Client: What surface does the binder cover on this target, an AB hydrolase-1 domain-containing protein from Legionellaceae?

Consultant: A mostly helical face rich in arginine and lysine, with some hydrophobic patches. The structures and binding outcomes here are all computed, not measured.

Client: I start from a helical minibinder of 89 residues.

Target: MITSSLTHVRDLLHAQLCYQAFITPIFLPLEKPYRDFAKRACEFIEGKRTEVIHQEFPRHHVLHRFEPQRDTNNRKILIAHGWISRAAYMARLIDSLYQQGYEVYALDFPAHGEAKGLQLPWTDAVAILRDTINQYGPFYAVIGHSFGGSMLLNTLNISGQLPNWKLKYKPECAILIASPTQMRSPVNRIAKKFKLSGHGYLQLRQVMRQQAQFDLKLIRLNHFISQIPHIPFLCIHGELDKTVNIRESIEFCKKYPDAKLRLLPEANHISVLVDERVEQLVCDFLEKPDCH

Starting binder: SKSQFDEFLDKLNTKKYRLKEDIDHKFNMGDDLIDDYLDSGGKNREETVEKIKKLIEEIKELAEELGDEEVFDELDDDFNDEILEALIS

Structure prediction before any mutation:
Amino acid sequence: MITSSLTHVRDLLHAQLCYQAFITPIFLPLEKPYRDFAKRACEFIEGKRTEVIHQEFPRHHVLHRFEPQRDTNNRKILIAHGWISRAAYMARLIDSLYQQGYEVYALDFPAHGEAKGLQLPWTDAVAILRDTINQYGPFYAVIGHSFGGSMLLNTLNISGQLPNWKLKYKPECAILIASPTQMRSPVNRIAKKFKLSGHGYLQLRQVMRQQAQFDLKLIRLNHFISQIPHIPFLCIHGELDKTVNIRESIEFCKKYPDAKLRLLPEANHISVLVDERVEQLVCDFLEKPDCH
Amino acid sequence: SKSQFDEFLDKLNTKKYRLKEDIDHKFNMGDDLIDDYLDSGGKNREETVEKIKKLIEEIKELAEELGDEEVFDELDDDFNDEILEALIS
């Protein structure tokens, strides 16, 4: 009896610690080539942005706005970075889009880039994307890398099903770069690292449900893919990506009728951010997103 | 390019990708069963465990046909005996 009660409390605490780790980005020092890249990327953002927007709710986040002064095409693009990344690391894509006349909003999620805080619950990421689209939209396109693409996909998926999550403006198209299409894999990975007991694992899932305050089935896109607005998608994925398996993009594109898939030989999870083929594919798609 | 598109089609048509798709679907079904259990406050726990055990056996058969040992690791992570026991305790 007492041992069973102590085990239950231990499992609850263990699951809570696992959840806290799940939502806490850990930044490690960069190797020199990446430090040089990061420095140039941050200098680009600071030197080229026309506005820095600070928003406080639900957690502090930053929008870097790039408004072209000439030859504007009057189309807005929202860009979302990956886990332990930042808006600045997408500088090459931002620059390409800016030069073609797009107004670009590049987001720093809470705890990333210039945004304050230590944690980023995924439901806050989705809420931030919803609020950004509703406040600064309509966006012609939304573009995400890795975690950011996954959060954009979840934002689009959830918006059609829950009134509190509704988008005032649906984007006209979307681009997912090396993005997970399911949440299952990251959750299982962290649960394995923490070596949760069976009860601890169920408690972790309960914590996830309580934090979401909605049915977690909604985020299993393979079950609810018909709930996503019917807009063109481009999925770009490096064939050597060991962080997010290319299967996730292949499976999504098989199930979503207007999705285009582009696999990049010799590219990995990070190199896609500086790959000229990505810039060209994105720009071509944005010119004719409905072209098959 | 055409070669990249042809390569994509070959991967879509392989039996290995079809088996991976079936496996992923069944994992998602198992996740749904656990969520339904948690939503109900533990109602129908024996039925839930029996349905998950059936899914486990189906996934194992598909994983053997695929030859992918990582699927067995995923089963142990997601639907191991400790989790099944917790569902009924």

Calling the best design so far the template, how do glutamine 4 to phenylalanine and leucine 38 to glutamate affect binding?

Consultant: Very unfavourably, by prediction. In the template, binder Gln4 grazes target Arg262 and binder Leu38 rests against target Arg209. The mutant has no reliable pose, so neither mutation can be singled out.

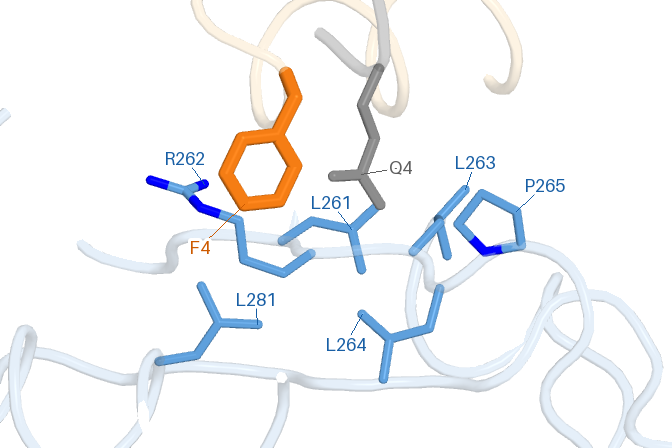
Glutamine 4 to phenylalanine, overlaid on the template's pose near target Leu261, Arg262 and Leu263, with the old side chain gray, the new orange and target residues blue. Throughout, dashed lines are the polar contacts of just the one model drawn; a bond that most other predictions lack is treated as absent in the text.

Client: Is binding gained or reduced with glutamate 21 to arginine and glutamate 82 to proline?

Consultant: Predicted binding is greatly reduced. Binder Glu21 pairs with target Lys254, and binder Glu82 hydrogen-bonds to the backbone of target Gly198. Arginine might repel the lysine and proline might distort its helix, but no dependable pose emerges to check either idea.

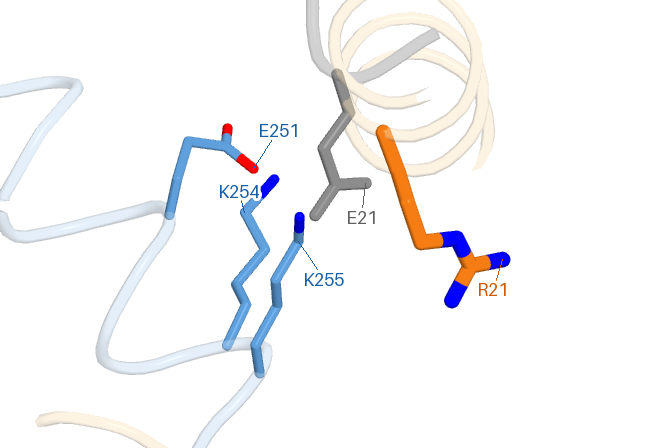
Glutamate 21 to arginine, with target Glu251, Lys254 and Lys255.

Client: Does asparagine 28 to valine gain or lose affinity?

Consultant: Neither; predicted affinity is about the same, and the template stays. Both side chains only brush target Arg220 and Asn222, so this position seems to contribute little in this pose.

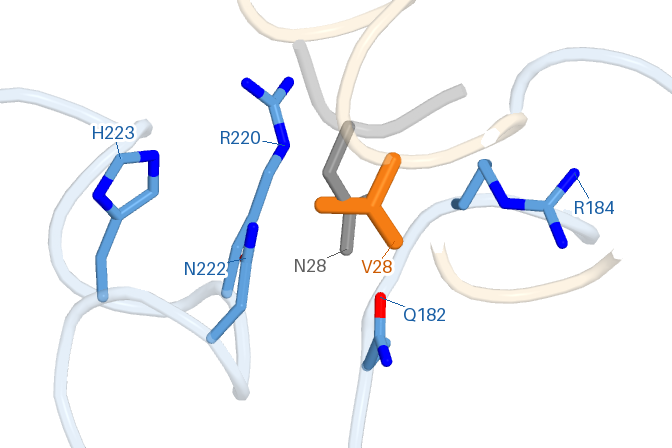
Asparagine 28 to valine, with target Gln182, Arg184, Arg220 and Asn222.

Client: Do leucine 38 to asparagine and aspartate 78 to isoleucine make the binder stick better?

Consultant: No, modelled binding is worse. Binder residue 38 moves from the target's Arg209 to its Gln206. Binder Ile78 lies against target Arg184 and Asn188 but cannot make aspartate's salt bridge to the first or hydrogen bond to the second. Either mutation could be responsible.

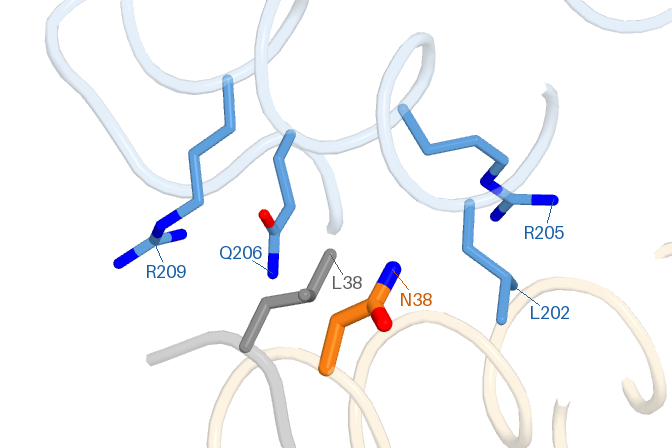
Leucine 38 to asparagine, with target Arg205, Gln206 and Arg209.

Client: Is aspartate 32 to glutamine with aspartate 78 to asparagine a gain or a loss?

Consultant: A predicted gain, making this the template. Binder residue 32 gives up its salt bridge to target Arg220, while binder Asn78 loses the one to target Arg184 but still hydrogen-bonds to target Asn188. Those losses don't explain a gain, but the pose also shifts: binder Asp24 picks up Arg184, and binder Tyr17 meets target Lys254 and Lys255. That rearrangement may be the benefit.

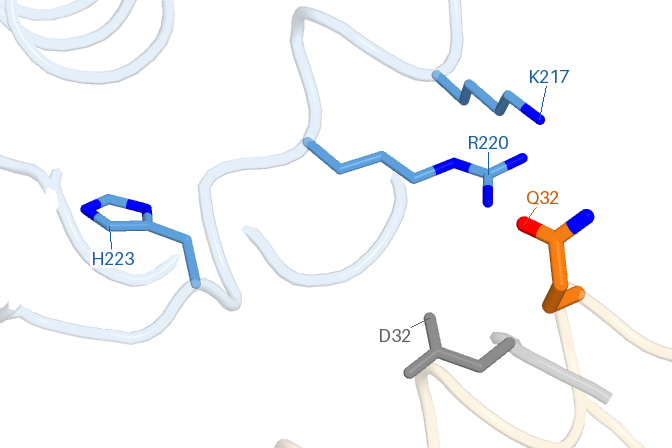
Aspartate 32 to glutamine, with target Lys217, Arg220 and His223.

Client: What is the effect of glutamine 4 to glycine with glutamine 32 to aspartate?

Consultant: Favourable: predicted binding improves, and both carry forward. Binder residue 4 has no lasting target contact either way. Where binder Gln32 only skims target Lys217, the restored aspartate pairs with target Arg220 and hydrogen-bonds to target Asn222 and His223. That looks the likelier cause, though it isn't isolated.

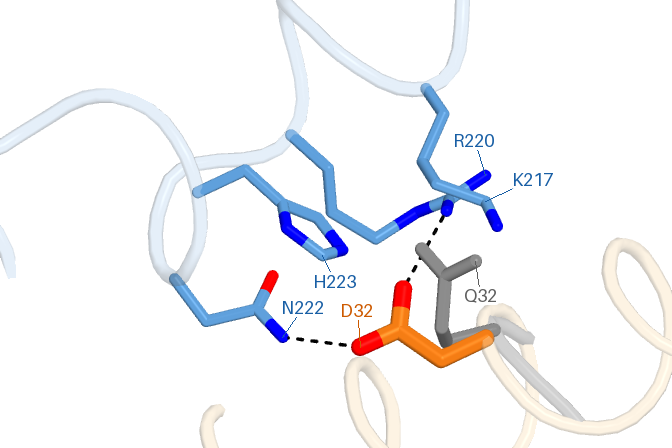
Glutamine 32 to aspartate, with the earlier binder overlaid on the mutant's pose beside target Arg220, Asn222 and His223.

Client: Is binding gained or reduced by aspartate 39 to lysine plus glutamate 82 to histidine?

Consultant: Sharply reduced, in the prediction. Binder residue 39 swaps a salt bridge with target Arg209 for one with target Asp215, and binder Leu38 loses Arg209 too. Binder residue 82 is peripheral before and after, so I suspect the charge reversal beside that arginine.

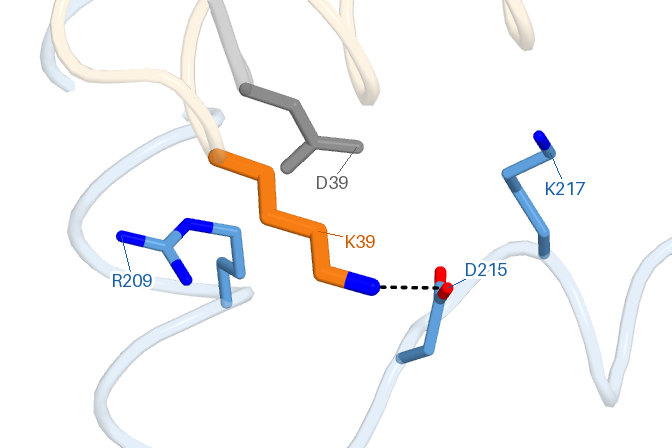
Aspartate 39 to lysine, with target Arg209, Asp215 and Lys217.

Client: Does phenylalanine 27 to asparagine gain or lose affinity?

Consultant: It loses a great deal of predicted affinity. The binder's ring lies against target Arg184, which asparagine hardly reaches. Arginine's flat, charged end pairs well with aromatic rings, so a small polar residue probably leaves it poorly covered.

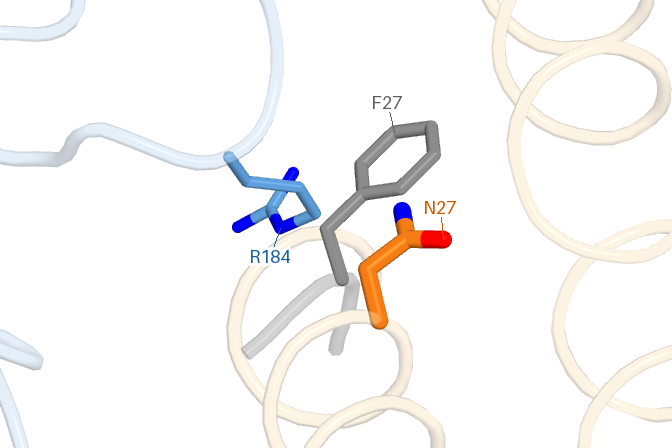
Phenylalanine 27 to asparagine, with target Arg184.

Client: Do aspartate 36 to proline and aspartate 39 to glutamate improve the binder's grip?

Consultant: No, computed binding is far worse. The binder's salt bridges from Asp36 to target Lys217 and from Asp39 to target Arg209 both go. Binder Glu39 still touches the arginine but remains near the like-charged target Asp215. Proline may also disrupt the binder's second helix; their shares are unclear.

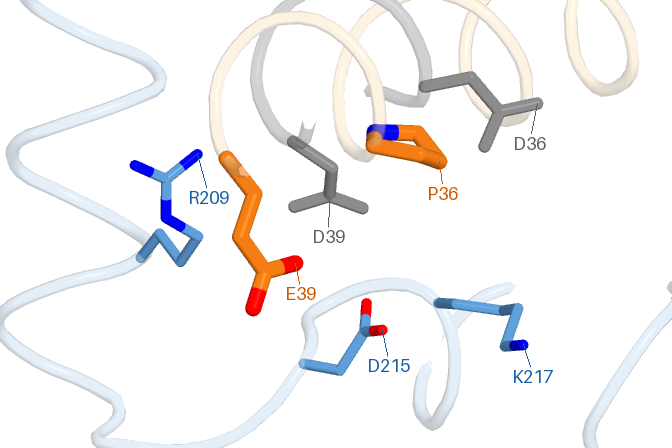
Aspartate 36 to proline and aspartate 39 to glutamate, with target Arg209, Asp215 and Lys217.

Client: Is aspartate 35 to tyrosine a gain or a loss?

Consultant: Seemingly a large loss in predicted binding. Binder Asp35 forms salt bridges with target Arg205, Arg209 and Arg220. Tyrosine only leans on target Arg205 and Lys217, which suggests this positive cluster needs a negative charge more than bulk.

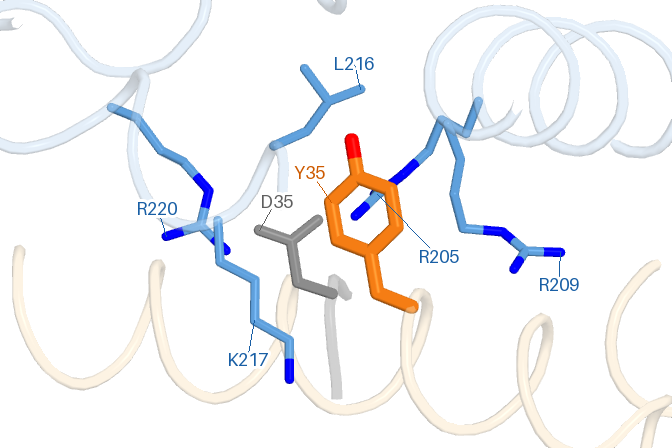
Aspartate 35 to tyrosine, with target Arg205, Arg209, Lys217 and Arg220.

Client: How would you characterise asparagine 78 to serine with leucine 87 to tryptophan?

Consultant: Strongly unfavourable for modelled binding. Binder Ser78 keeps the hydrogen bond to target Asn188 but no longer rests on target Arg184. Binder Trp87 touches target Leu202, as leucine does. Such modest contact changes don't account for so large a drop.

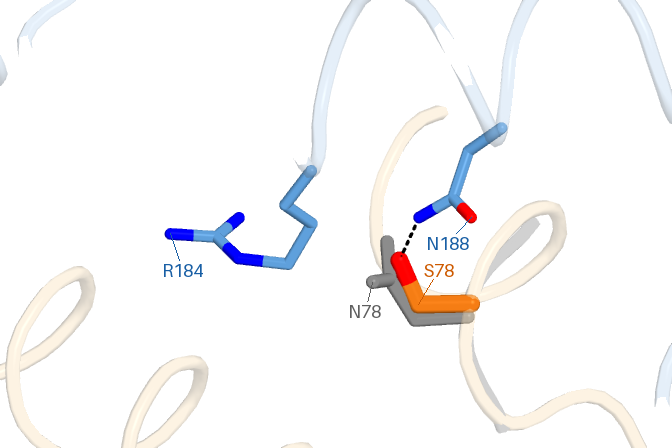
Asparagine 78 to serine, with target Arg184 and Asn188.

Client: Is binding gained or reduced with lysine 20 to leucine?

Consultant: Gained, by prediction, and this mutant becomes the template. Binder Lys20 lies against target Arg247, positive beside positive. Leucine keeps that contact without the charge and also reaches the hydrophobic target Ile250, which plausibly explains the gain. Nearby, binder His25 gains hydrogen bonding to target Glu251.

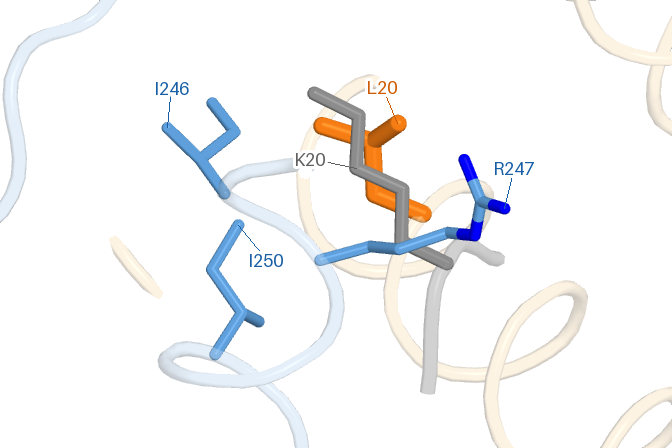
Lysine 20 to leucine, with target Ile246, Arg247 and Ile250.

Client: Does the mutant with phenylalanine 27 to histidine and leucine 87 to alanine gain or lose affinity?

Consultant: It is predicted to lose heavily. Binder Phe27 now spans target Arg184 and Arg247, whereas histidine just grazes Arg184. Binder Ala87 still meets target Leu202 and adds target Gly198, but the pose shifts and binder Leu20 leaves target Ile250. The asparagine result makes position 27 my main suspect.

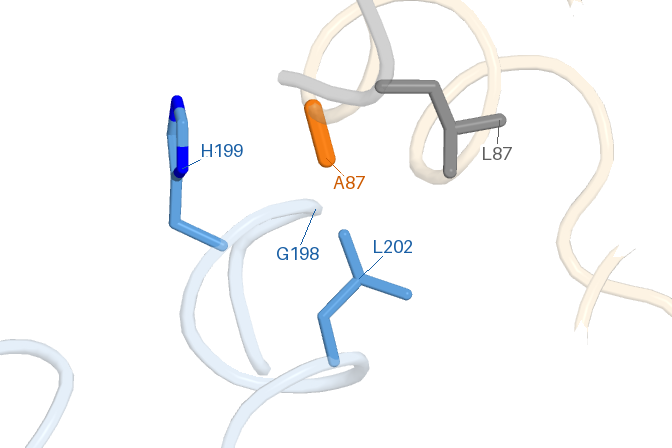
Leucine 87 to alanine, with the earlier binder overlaid on the mutant's pose beside target Gly198, His199 and Leu202.

Client: Do phenylalanine 27 to alanine and glutamate 82 to phenylalanine tighten binding?

Consultant: No, expected binding is much weaker. Binder Ala27 loses target Arg247 and scarcely reaches target Arg184, and the pose shifts. Binder Phe82 stays marginal, like the glutamate, brushing target Gly198. Losing the ring at 27 again seems the likelier cause.

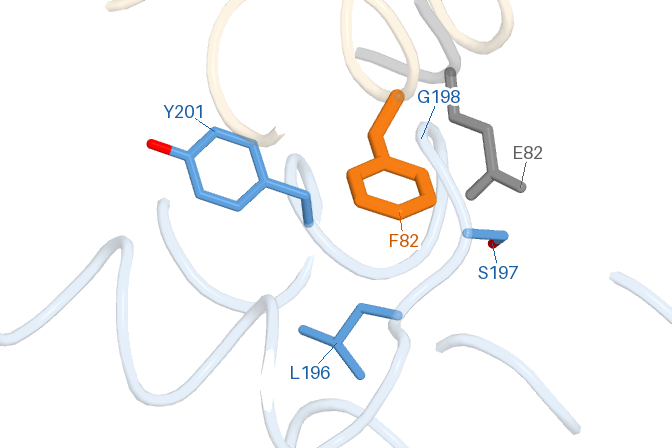
Glutamate 82 to phenylalanine, with target Leu196, Ser197, Gly198 and Tyr201.

Client: Is histidine 25 to serine with aspartate 31 to glutamate a gain or a loss?

Consultant: A predicted loss. Binder Ser25 lacks histidine's hydrogen bonds to target Glu251 and Lys255. Binder Glu31 trades aspartate's salt bridge with target Arg205 for bridges to target Arg184 and Arg220, which apparently don't compensate.

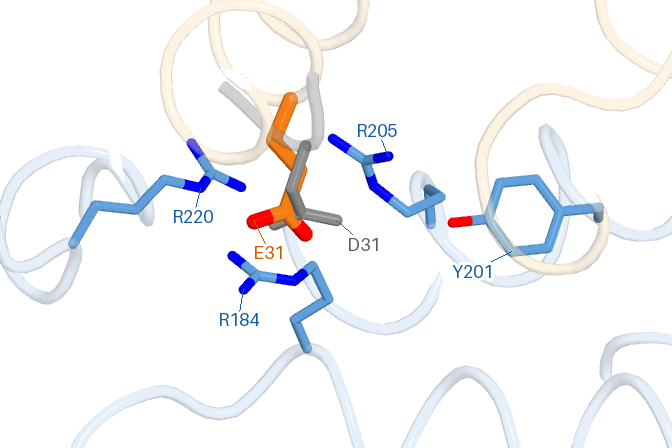
Aspartate 31 to glutamate in the double mutant, with target Arg184, Arg205 and Arg220.

Client: What does aspartate 31 to glutamate do alone?

Consultant: Predicted binding suffers. Binder Glu31 keeps the contact with target Arg184 and a backbone hydrogen bond with target Arg205, but the Arg205 salt bridge disappears, as in the double mutant. The charge is unchanged, so the extra length probably misplaces it.

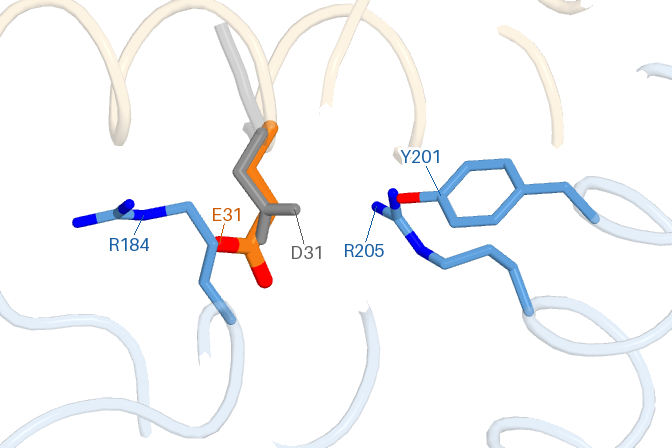
Aspartate 31 to glutamate alone, with target Arg184, Tyr201 and Arg205.

Client: Which design comes out best?

Consultant: The one carrying glutamine 4 to glycine, lysine 20 to leucine and aspartate 78 to asparagine, with residue 32 back at aspartate. It is predicted to bind far better than the start, with a confidently modelled interface.

Its sequence: SKSGFDEFLDKLNTKKYRLLEDIDHKFNMGDDLIDDYLDSGGKNREETVEKIKKLIEEIKELAEELGDEEVFDELDDNFNDEILEALIS

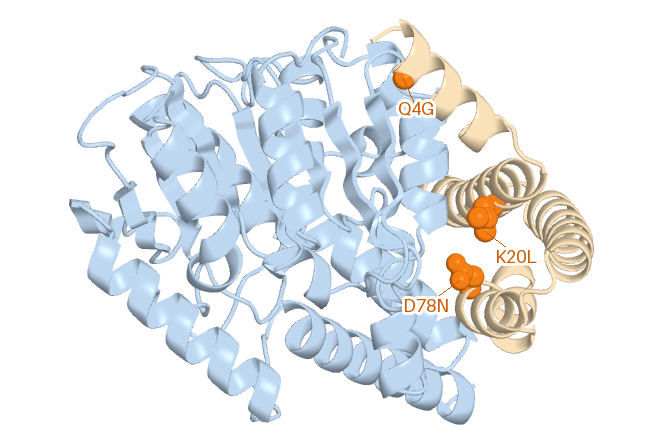
The final complex, with the target pale blue, the binder pale orange and side chains that differ from the start as orange spheres.

Client: So what does this target want from a binder?

Consultant: The predictions favor a helix presenting acids to the target's arginines. Single mutations support binder Asp31 at target Arg205, Asp35 in the cluster around target Arg205 and Arg220, Phe27 across target Arg184 and Arg247, and hydrophobic Leu20 at target Arg247 and Ile250.

Less directly, they favor binder Asp32 near target Arg220, Asp39 at target Arg209, His25 at target Glu251, and Asn78 hydrogen-bonding to target Asn188. Binder Leu38 and Leu87 add nonpolar contact at target Arg209 and Leu202 respectively, though neither is changed alone.

In the binder, they argue against shrinking the ring at 27, lengthening the acid at 31, replacing the acid at 35 with bulk, placing positive charges beside the target's arginines and, more tentatively, putting proline in the interface helices.